# Mutating a minibinder against a bacterial SnoaL-like domain-containing protein

Target, a SnoaL-like domain-containing protein: MPSHSRDLVQHAWKEFASHDADRIAAVFTEDAEWLAPPGNATALALDCPSHLIGRQAIARFLAEDFPRLFVRDVTVTFHGFHADGDRVVVEETMTATLADGKHYANDYCLVFHLRDGLIHRVREYLDTARGHHMIFGSTA

Starting binder: MKLTAKEKLLKFFEEYPEFKDRFFRILEDNGGKLDSVILFKDKDGDVVVIRVKIDKDGDVEYFEVEKFKR

Folding the sequences together gives this model.
């Protein structure tokens, strides 16, 4: 499943971007979890948990909560997809315009764990200091 | 009848000329190659999701667009 796992994760990114909760949920197992750093700026700004439990919580976050902060000009650029068995590591940069009009750019490393052709777990790693600066910092 | 990836990209520019400057800025920022998902909101408010890959030689490996109504 190595190349198949990579293809599945690449496909999922289009679904993540859709803002369609049903399409997003369909790429996850029912009990999937998304683990972002505790106290990360995105979660704080949106008043959302950093640990999402169940595909419905994940889908709601991506379809409804995420667009409340990252309101336009969202671009995800991939620097690597590394698959080994049921794990896929993705390196990417996301840029966007924030709700207050400021520019956002940050770097992410996500570790996907697949089960039965669906995403079962996502561990999200990012530059949390830059995230806090860009979301909460002053542009003065 | 089937368009190449490059022809799809060029037709997208014809349909959405306002996207062209943003696209080339993204491409330039990545050194003339690109492997991206780009979200674009059209004038009707619909979400347009673009999956694009351009190799180091400047060839468009693929360009796919899907529109989601809001």
């Amino acid at each position: 499943m190595p190349s198949h796992s990579r293809d599945l994760v690449q496909h999922a990114w289009k679904e993540f971007a859709s803002h369609d909760a049903d399409r997003i949920a369909a790429v996850f197992t029912e009990d999937a979890e998304w683990l972002a750093p505790p106290g990360n700026a995105t979660a704080l700004a949106l008043d959302c948990p950093s640990h999402l439990i169940g595909r419905q919580a994940i889908a709601r976050f991506l379809a409804e909560d995420f667009p409340r902060l990252f309101v336009r000009d969202v671009t995800v650029t991939f620097h690597g997809f590394h698959a080994d068995g049921d794990r896929v590591v993705v390196e990417e940069t996301m840029t966007a315009t924030l709700a207050d009009g400021k520019h956002y750019a940050n770097d992410y490393c996500l570790v996907f764990h697949l089960r039965d052709g669906l995403i079962h777990r996502v561990r999200e790693y990012l530059d949390t200091a830059r995230g806090h600066h860009m979301i909460f910092g002053s542009t003065a | 009848m089937k368009l190449t990836a490059k022809e799809k990209l060029l037709k997208f520019f014809e349909e959405y000329p306002e996207f062209k400057d943003r696209f080339f800025r993204i491409l330039e920022d990545n050194g003339g190659k690109l492997d991206s998902v780009i979200l674009f909101k059209d004038k009707d408010g619909d979400v347009v999701v673009i999956r694009v890959k351009i190799d180091k030689d400047g060839d468009v490996e693929y360009f796919e667009v899907e529109k989601f109504k809001r």

Nothing here is measured: every structure and outcome is a computed prediction.

## The outer strands and their surroundings

What does Phe68→Ile do in the binder's third strand? It is predicted to be neutral, so the starting design remains the baseline. Phenylalanine rests against the target's Ser18 and Arg23, whereas isoleucine reaches only Ser18, suggesting that the ring's contact with Arg23 adds little.

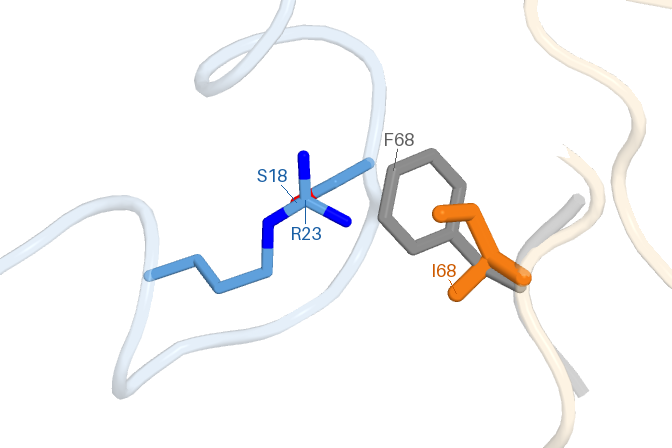
Phe68→Ile, with the old side chain gray, the new one orange, and target Ser18 and Arg23 blue. Throughout, dashed lines are the polar contacts of just the one model drawn; the text goes by what most predictions agree on, which may be fewer bonds.

And Glu66→Ala/Phe68→Ile/Arg70→Glu, along that strand and the binder's tail? Predicted affinity falls sharply. Ala66 loses the salt bridge to target Arg23, and binder Val47 leaves target His19, although position 70 still hydrogen-bonds to that histidine. Since Ile68 alone is tolerated, the cost probably comes from the other mutations or the combination.

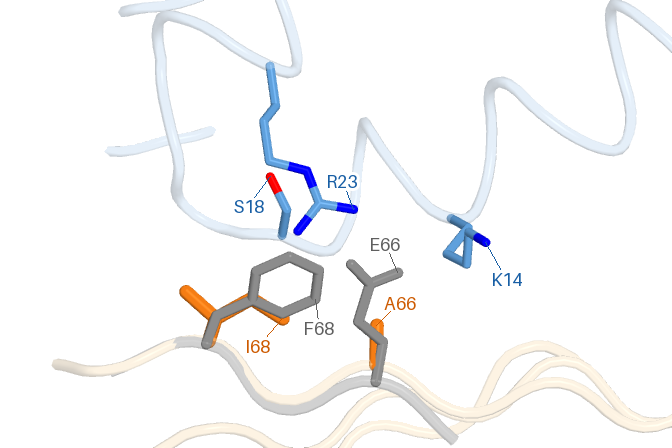
Phe68→Ile and Glu66→Ala beside target Lys14, Ser18 and Arg23.

How does Ile26→Gln/Phe68→Tyr fare, in the second helix and third strand? It ranks far lower, and the binder cannot be placed reliably. In the baseline, Ile26 lies against target Thr75. Both mutations add polar groups at nonpolar contacts, so either could be responsible.

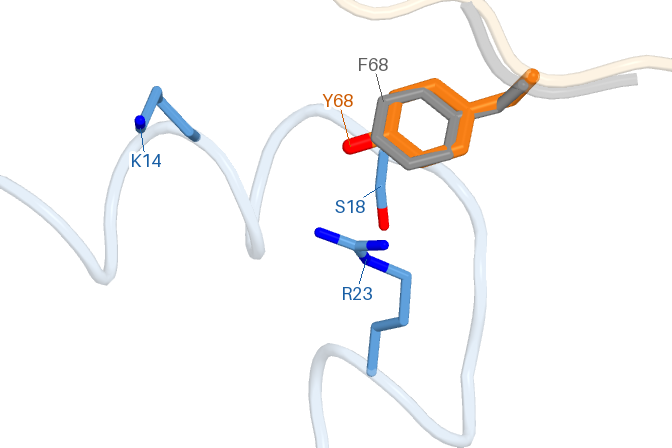
Phe68→Tyr laid onto the baseline pose, near target Lys14, Ser18 and Arg23.

What follows from Ile38→Ser/Arg70→Ile, in the first strand and tail? The rank hardly moves, and the baseline stays. Ser38 gains a hydrogen bond to target Thr75, while Ile70 gives up the bond to the target's His19 backbone. Binder Ser36 and Arg51 also let go of target Thr77 and Phe78, respectively. Gains and losses may cancel.

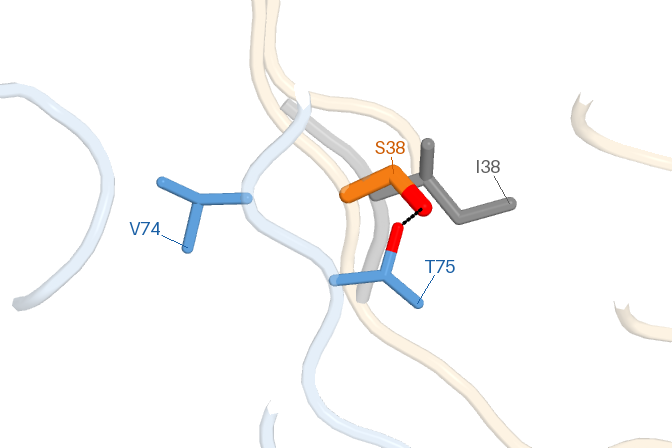
Ile38→Ser beside target Val74 and Thr75.

What about Leu34→Ser/Phe68→Tyr, in the first and third strands? The pair is predicted to be severely damaging and yields no dependable pose. Leu34 only grazes target Thr77, though it might support the binder's own fold. Tyr68 is a suspect because both rounds containing it fare badly, but neither isolates it.

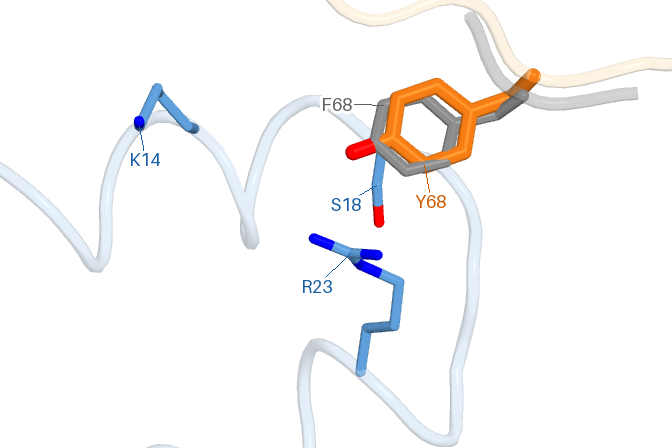
Phe68→Tyr superimposed on the baseline pose, with target Lys14, Ser18 and Arg23.

## The sheet face and the second helix

How does the sheet respond to Lys41→Pro/Val49→Lys? The design ranks much worse, with no trustworthy placement. Lys41 merely brushes target Val71, but proline lacks a backbone NH and may distort the first strand. In the second strand, Val49 sits against target Lys14 and Ala17, where another lysine could meet charge repulsion.

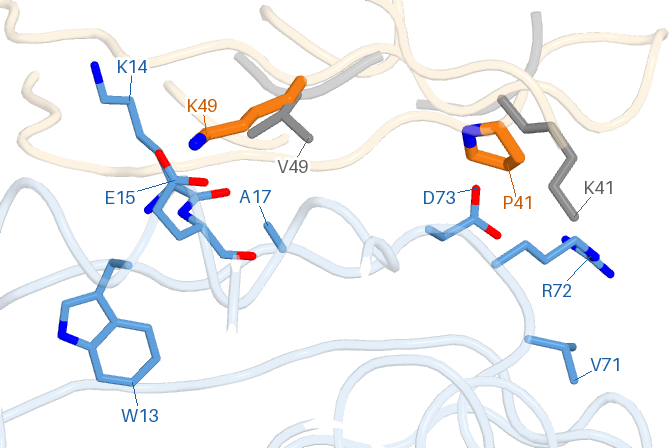
Lys41→Pro/Val49→Lys laid onto the baseline pose, near target residues including Lys14, Ala17 and Val71.

What happens with Ser36→Thr/Val49→Glu/Glu66→Lys, one mutation per strand? The set is predicted to be tolerated, without displacing the baseline. Glu49 forms a salt bridge with target Lys14, perhaps offsetting the one that position 66 loses with target Arg23. Thr36 leans on target Thr77 and hydrogen-bonds to the neighbouring Phe78 backbone. The pose also shifts, rearranging helix contacts and strand pairing, so individual effects are hard to separate.

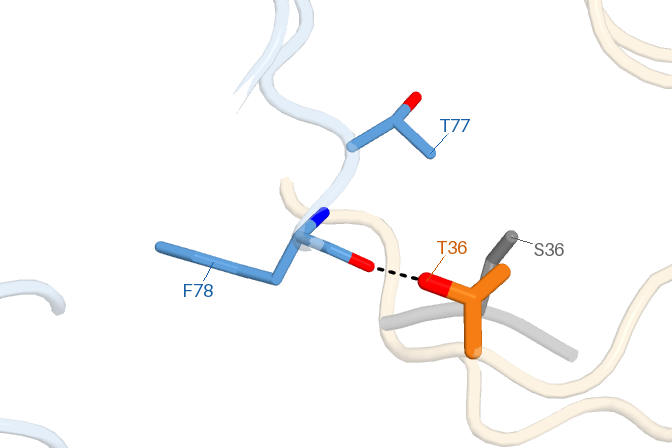
Ser36→Thr with target Thr77 and Phe78, the old binder laid onto the new pose.

What does Arg22→Ala/Ile26→Val/Asn30→Asp do in the second helix? Predicted affinity falls steeply, and the pose becomes uncertain. In the baseline, Arg22 hydrogen-bonds to the target's Thr75 and to its backbone at Asp73 and Val74. Alanine's side chain can make none of these bonds, a plausible cause, although shortening Ile26 or adding charge near target Thr77 and His79 may contribute.

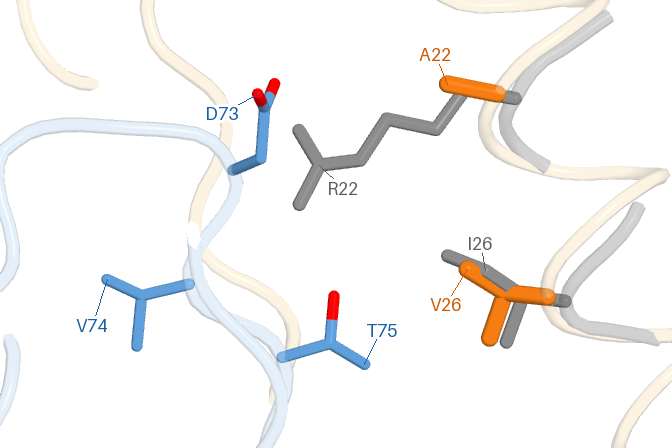
Arg22→Ala and Ile26→Val laid onto the baseline pose, by target Asp73, Val74 and Thr75.

And Ile26→Asn alone? It ranks far lower. Asparagine trades packing against target Thr75 for a hydrogen bond to Thr77. Binder Arg22 gains a salt bridge to target Asp73 but loses its bond to the Val74 backbone, and binder Val47 parts from target His19. The new polar contacts apparently cannot replace a nonpolar side chain covering the threonine.

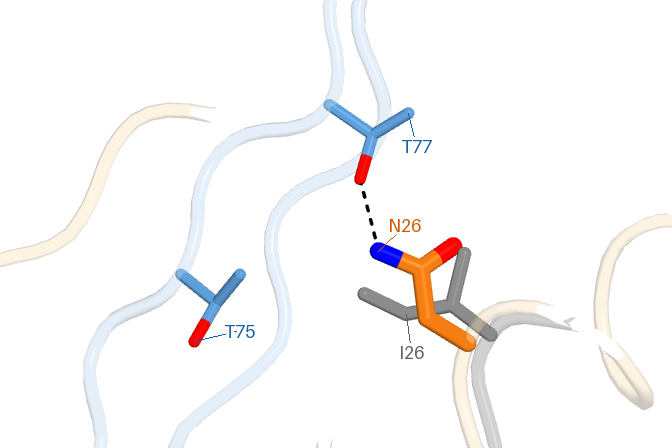
Ile26→Asn with target Thr75 and Thr77, the old binder laid onto the new pose.

## The pairing strand and its neighbour

What comes of Ser36→Ala/Val37→Ile in the first strand? Predicted affinity rises, and this becomes the baseline. Ala36 gives up a hydrogen bond to target Thr77. Ile37 keeps its backbone pairing with target Val76 and its contact with Phe78, and now also reaches Trp13 and Lys14 on the target's helix. Its extra carbon probably fills space between strand and helix, though Ala36 may share the credit.

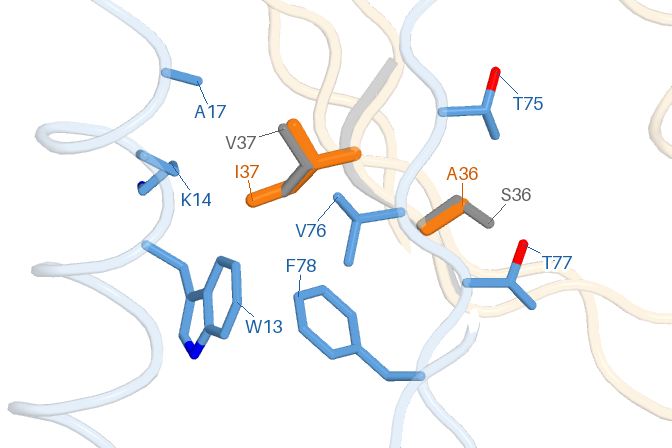
Ser36→Ala/Val37→Ile among target residues including Trp13, Lys14, Val76, Thr77 and Phe78.

How does Val47→Leu fare in the second strand? It is predicted to be beneficial and is carried forward. Valine touches only target His19, while the longer leucine also reaches Ser18. Broader coverage of the end of the target's helix is the likely reason.

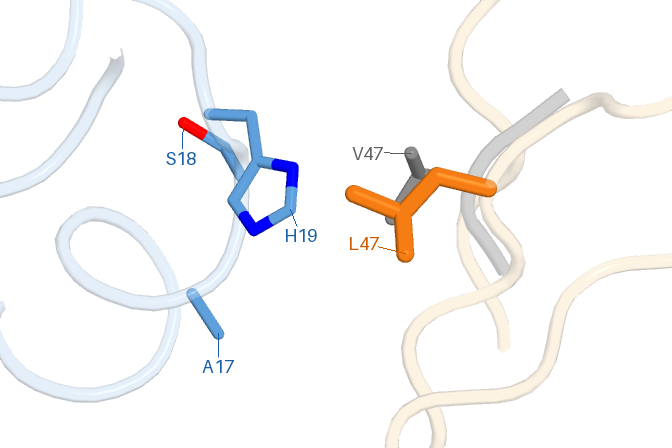
Val47→Leu beside target Ala17, Ser18 and His19.

What about Lys33→Glu/Leu39→Glu/Val48→Ile, in a loop and the first two strands? The design ranks higher, and all three mutations join the baseline. Glu39 retains leucine's packing against target Ala17 and Val74 and its backbone pairing, and adds packing and a hydrogen bond with target His19. Binder Arg70 now bonds to the target's Ser18 backbone, while binder Leu47 and Arg51 lose touch with target His19 and Phe78, respectively. Glutamate's nonpolar stem and polar tip seem well suited here, but Glu33 and Ile48, which make no lasting target contact, could help indirectly.

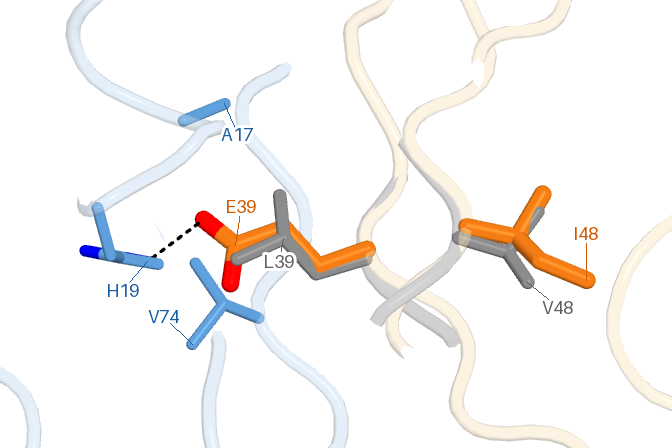
Leu39→Glu and Val48→Ile, with target Ala17, His19 and Val74.

What is the effect of Asp46→Asn/Arg51→Ser in the second strand? Predicted affinity holds about level, and neither is kept. Position 46 has no stable target contact either way. Serine only skims target Lys14, against which arginine packs, so that contact appears dispensable.

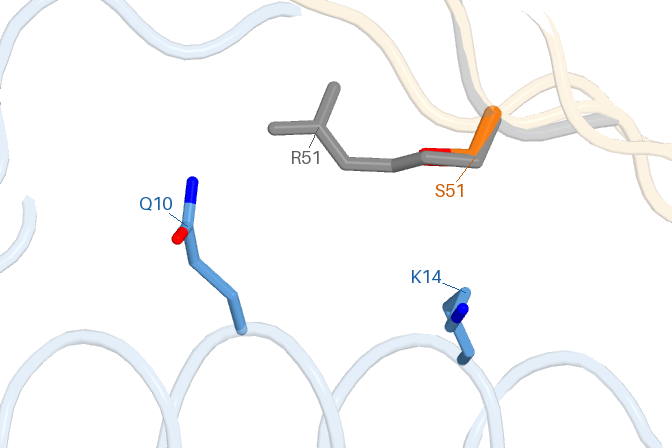
Arg51→Ser near target Gln10 and Lys14.

Where does Asp35→Met/Ala36→Val, in the first strand, leave the design? It ranks worse. Met35 keeps the backbone bond to target Phe78 and extends its packing to Gln10 and Phe81, while Val36 settles against target Thr77. However, binder Ile26 loses target Thr75, and binder Ile37 loses target Lys14. The added contacts may come at the expense of more useful ones.

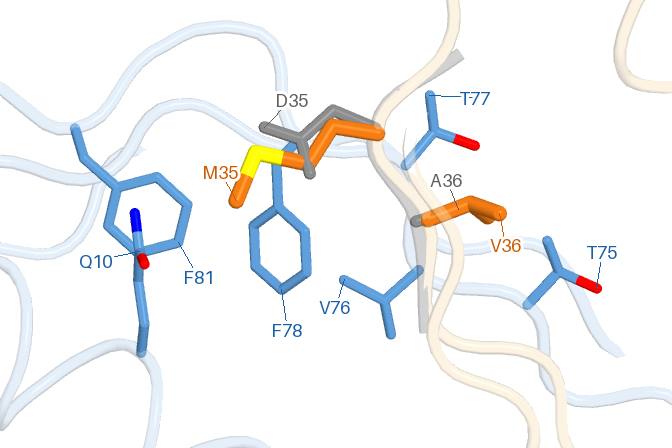
Asp35→Met/Ala36→Val with target residues including Gln10, Thr77, Phe78 and Phe81.

## The flanks of the interface

What does Arg22→Lys/Ala36→Val/Phe68→Leu do across helix and sheet? It is predicted to be strongly deleterious. The pose shifts, none of the new residues holds a target contact, and binder Ile26, Glu39 and Leu47 each lose packing. Lysine keeps arginine's charge but lacks its forked array of hydrogen-bond donors, which may matter at target Asp73 to Thr75. The accompanying mutations leave that unproven.

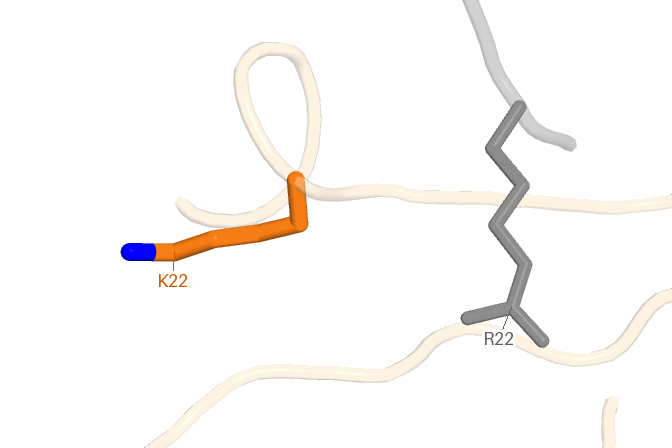
Arg22→Lys, the old binder laid onto the new pose, with no target residue close enough to draw.

How does Asn30→Asp/Asp35→Asn/Glu66→Val fare, in the second helix and outer strands? It ranks much lower, and no reliable complex emerges. Valine cannot keep the salt bridge to target Arg23, whereas Asn35 could in principle retain backbone pairing with target Phe78. Asp30 also appears in an earlier damaging round, so the cause remains open.

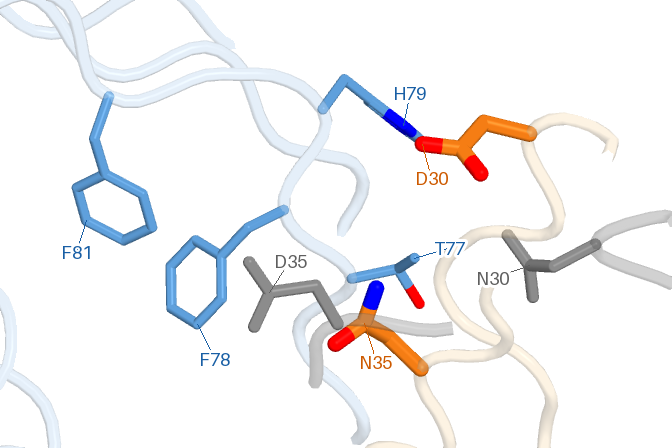
Asn30→Asp and Asp35→Asn laid onto the baseline pose, near target Thr77, Phe78, His79 and Phe81.

What follows from Asp57→Lys in a binder loop? The charge reversal is predicted to be neutral and is not adopted. Neither side chain steadily engages the target, which probably explains the indifference.

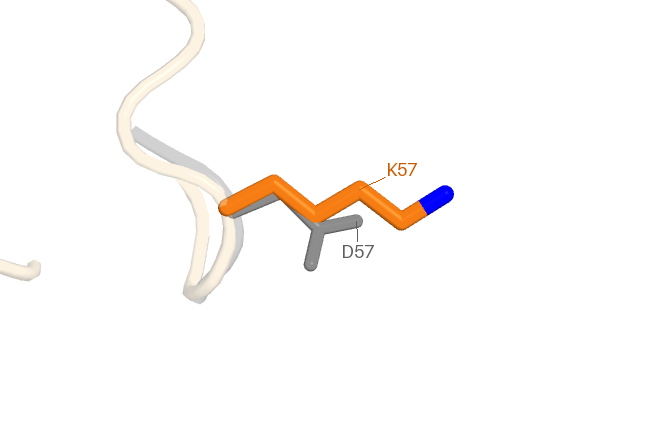
Asp57→Lys, with no target residue near enough to show.

And Leu47→Met/Arg51→Ile in the second strand? Predicted affinity falls. Ile51 still meets target Lys14, but Met47 loses leucine's hold on target Ser18. Binder Arg22, Ile37 and Glu39 also lose contacts with target Val74, Lys14 and Ala17, respectively. Flexible methionine may seat less well than leucine, although isoleucine could also disturb the sheet's fit.

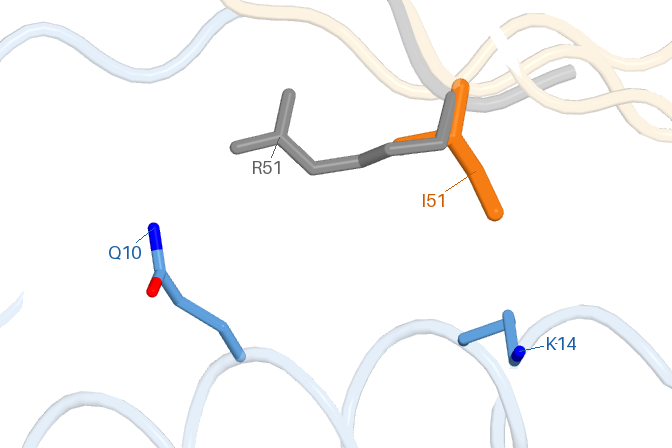
Arg51→Ile beside target Gln10 and Lys14.

## The whole interface

The best design carries Lys33→Glu/Ser36→Ala/Val37→Ile/Leu39→Glu/Val47→Leu/Val48→Ile. It ranks far higher than the start, and its interface is predicted with confidence.

Final sequence: MKLTAKEKLLKFFEEYPEFKDRFFRILEDNGGELDAIIEFKDKDGDLIVIRVKIDKDGDVEYFEVEKFKR

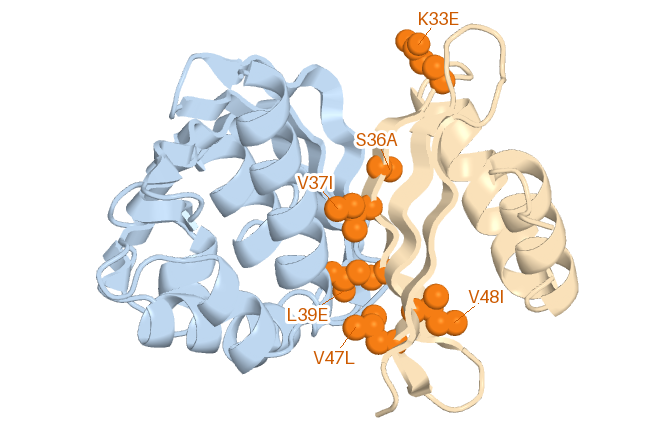
The final complex, with the target pale blue, the binder pale orange, and side chains that differ from the start as orange spheres.

The predictions favor a binder strand whose positions 35, 37 and 39 pair with the target's backbone at Phe78, Val76 and Val74. The preferred combinations place small Ala36 beside Ile37, which reaches target Trp13 and Lys14, and use Glu39 both to pack and to hydrogen-bond with target His19. Leucine at binder position 47, against target Ser18, is the only gain shown in isolation.

On the binder's helix, the predictions favor Arg22 as a hydrogen-bond donor to target Asp73 through Thr75, with nonpolar Ile26 covering that threonine. Binder Val49, Glu66 and Phe68 complete the contact with the target's helices, though isoleucine is tolerated at 68, and Glu66 can be replaced in a variant that gains salt bridges elsewhere.

They disfavor a polar amide at binder position 26. On the weaker evidence of combined mutations, they also argue against replacing Arg22, and against Tyr68, Asp30, Val36, Pro41 with Lys49, and Met47 with Ile51.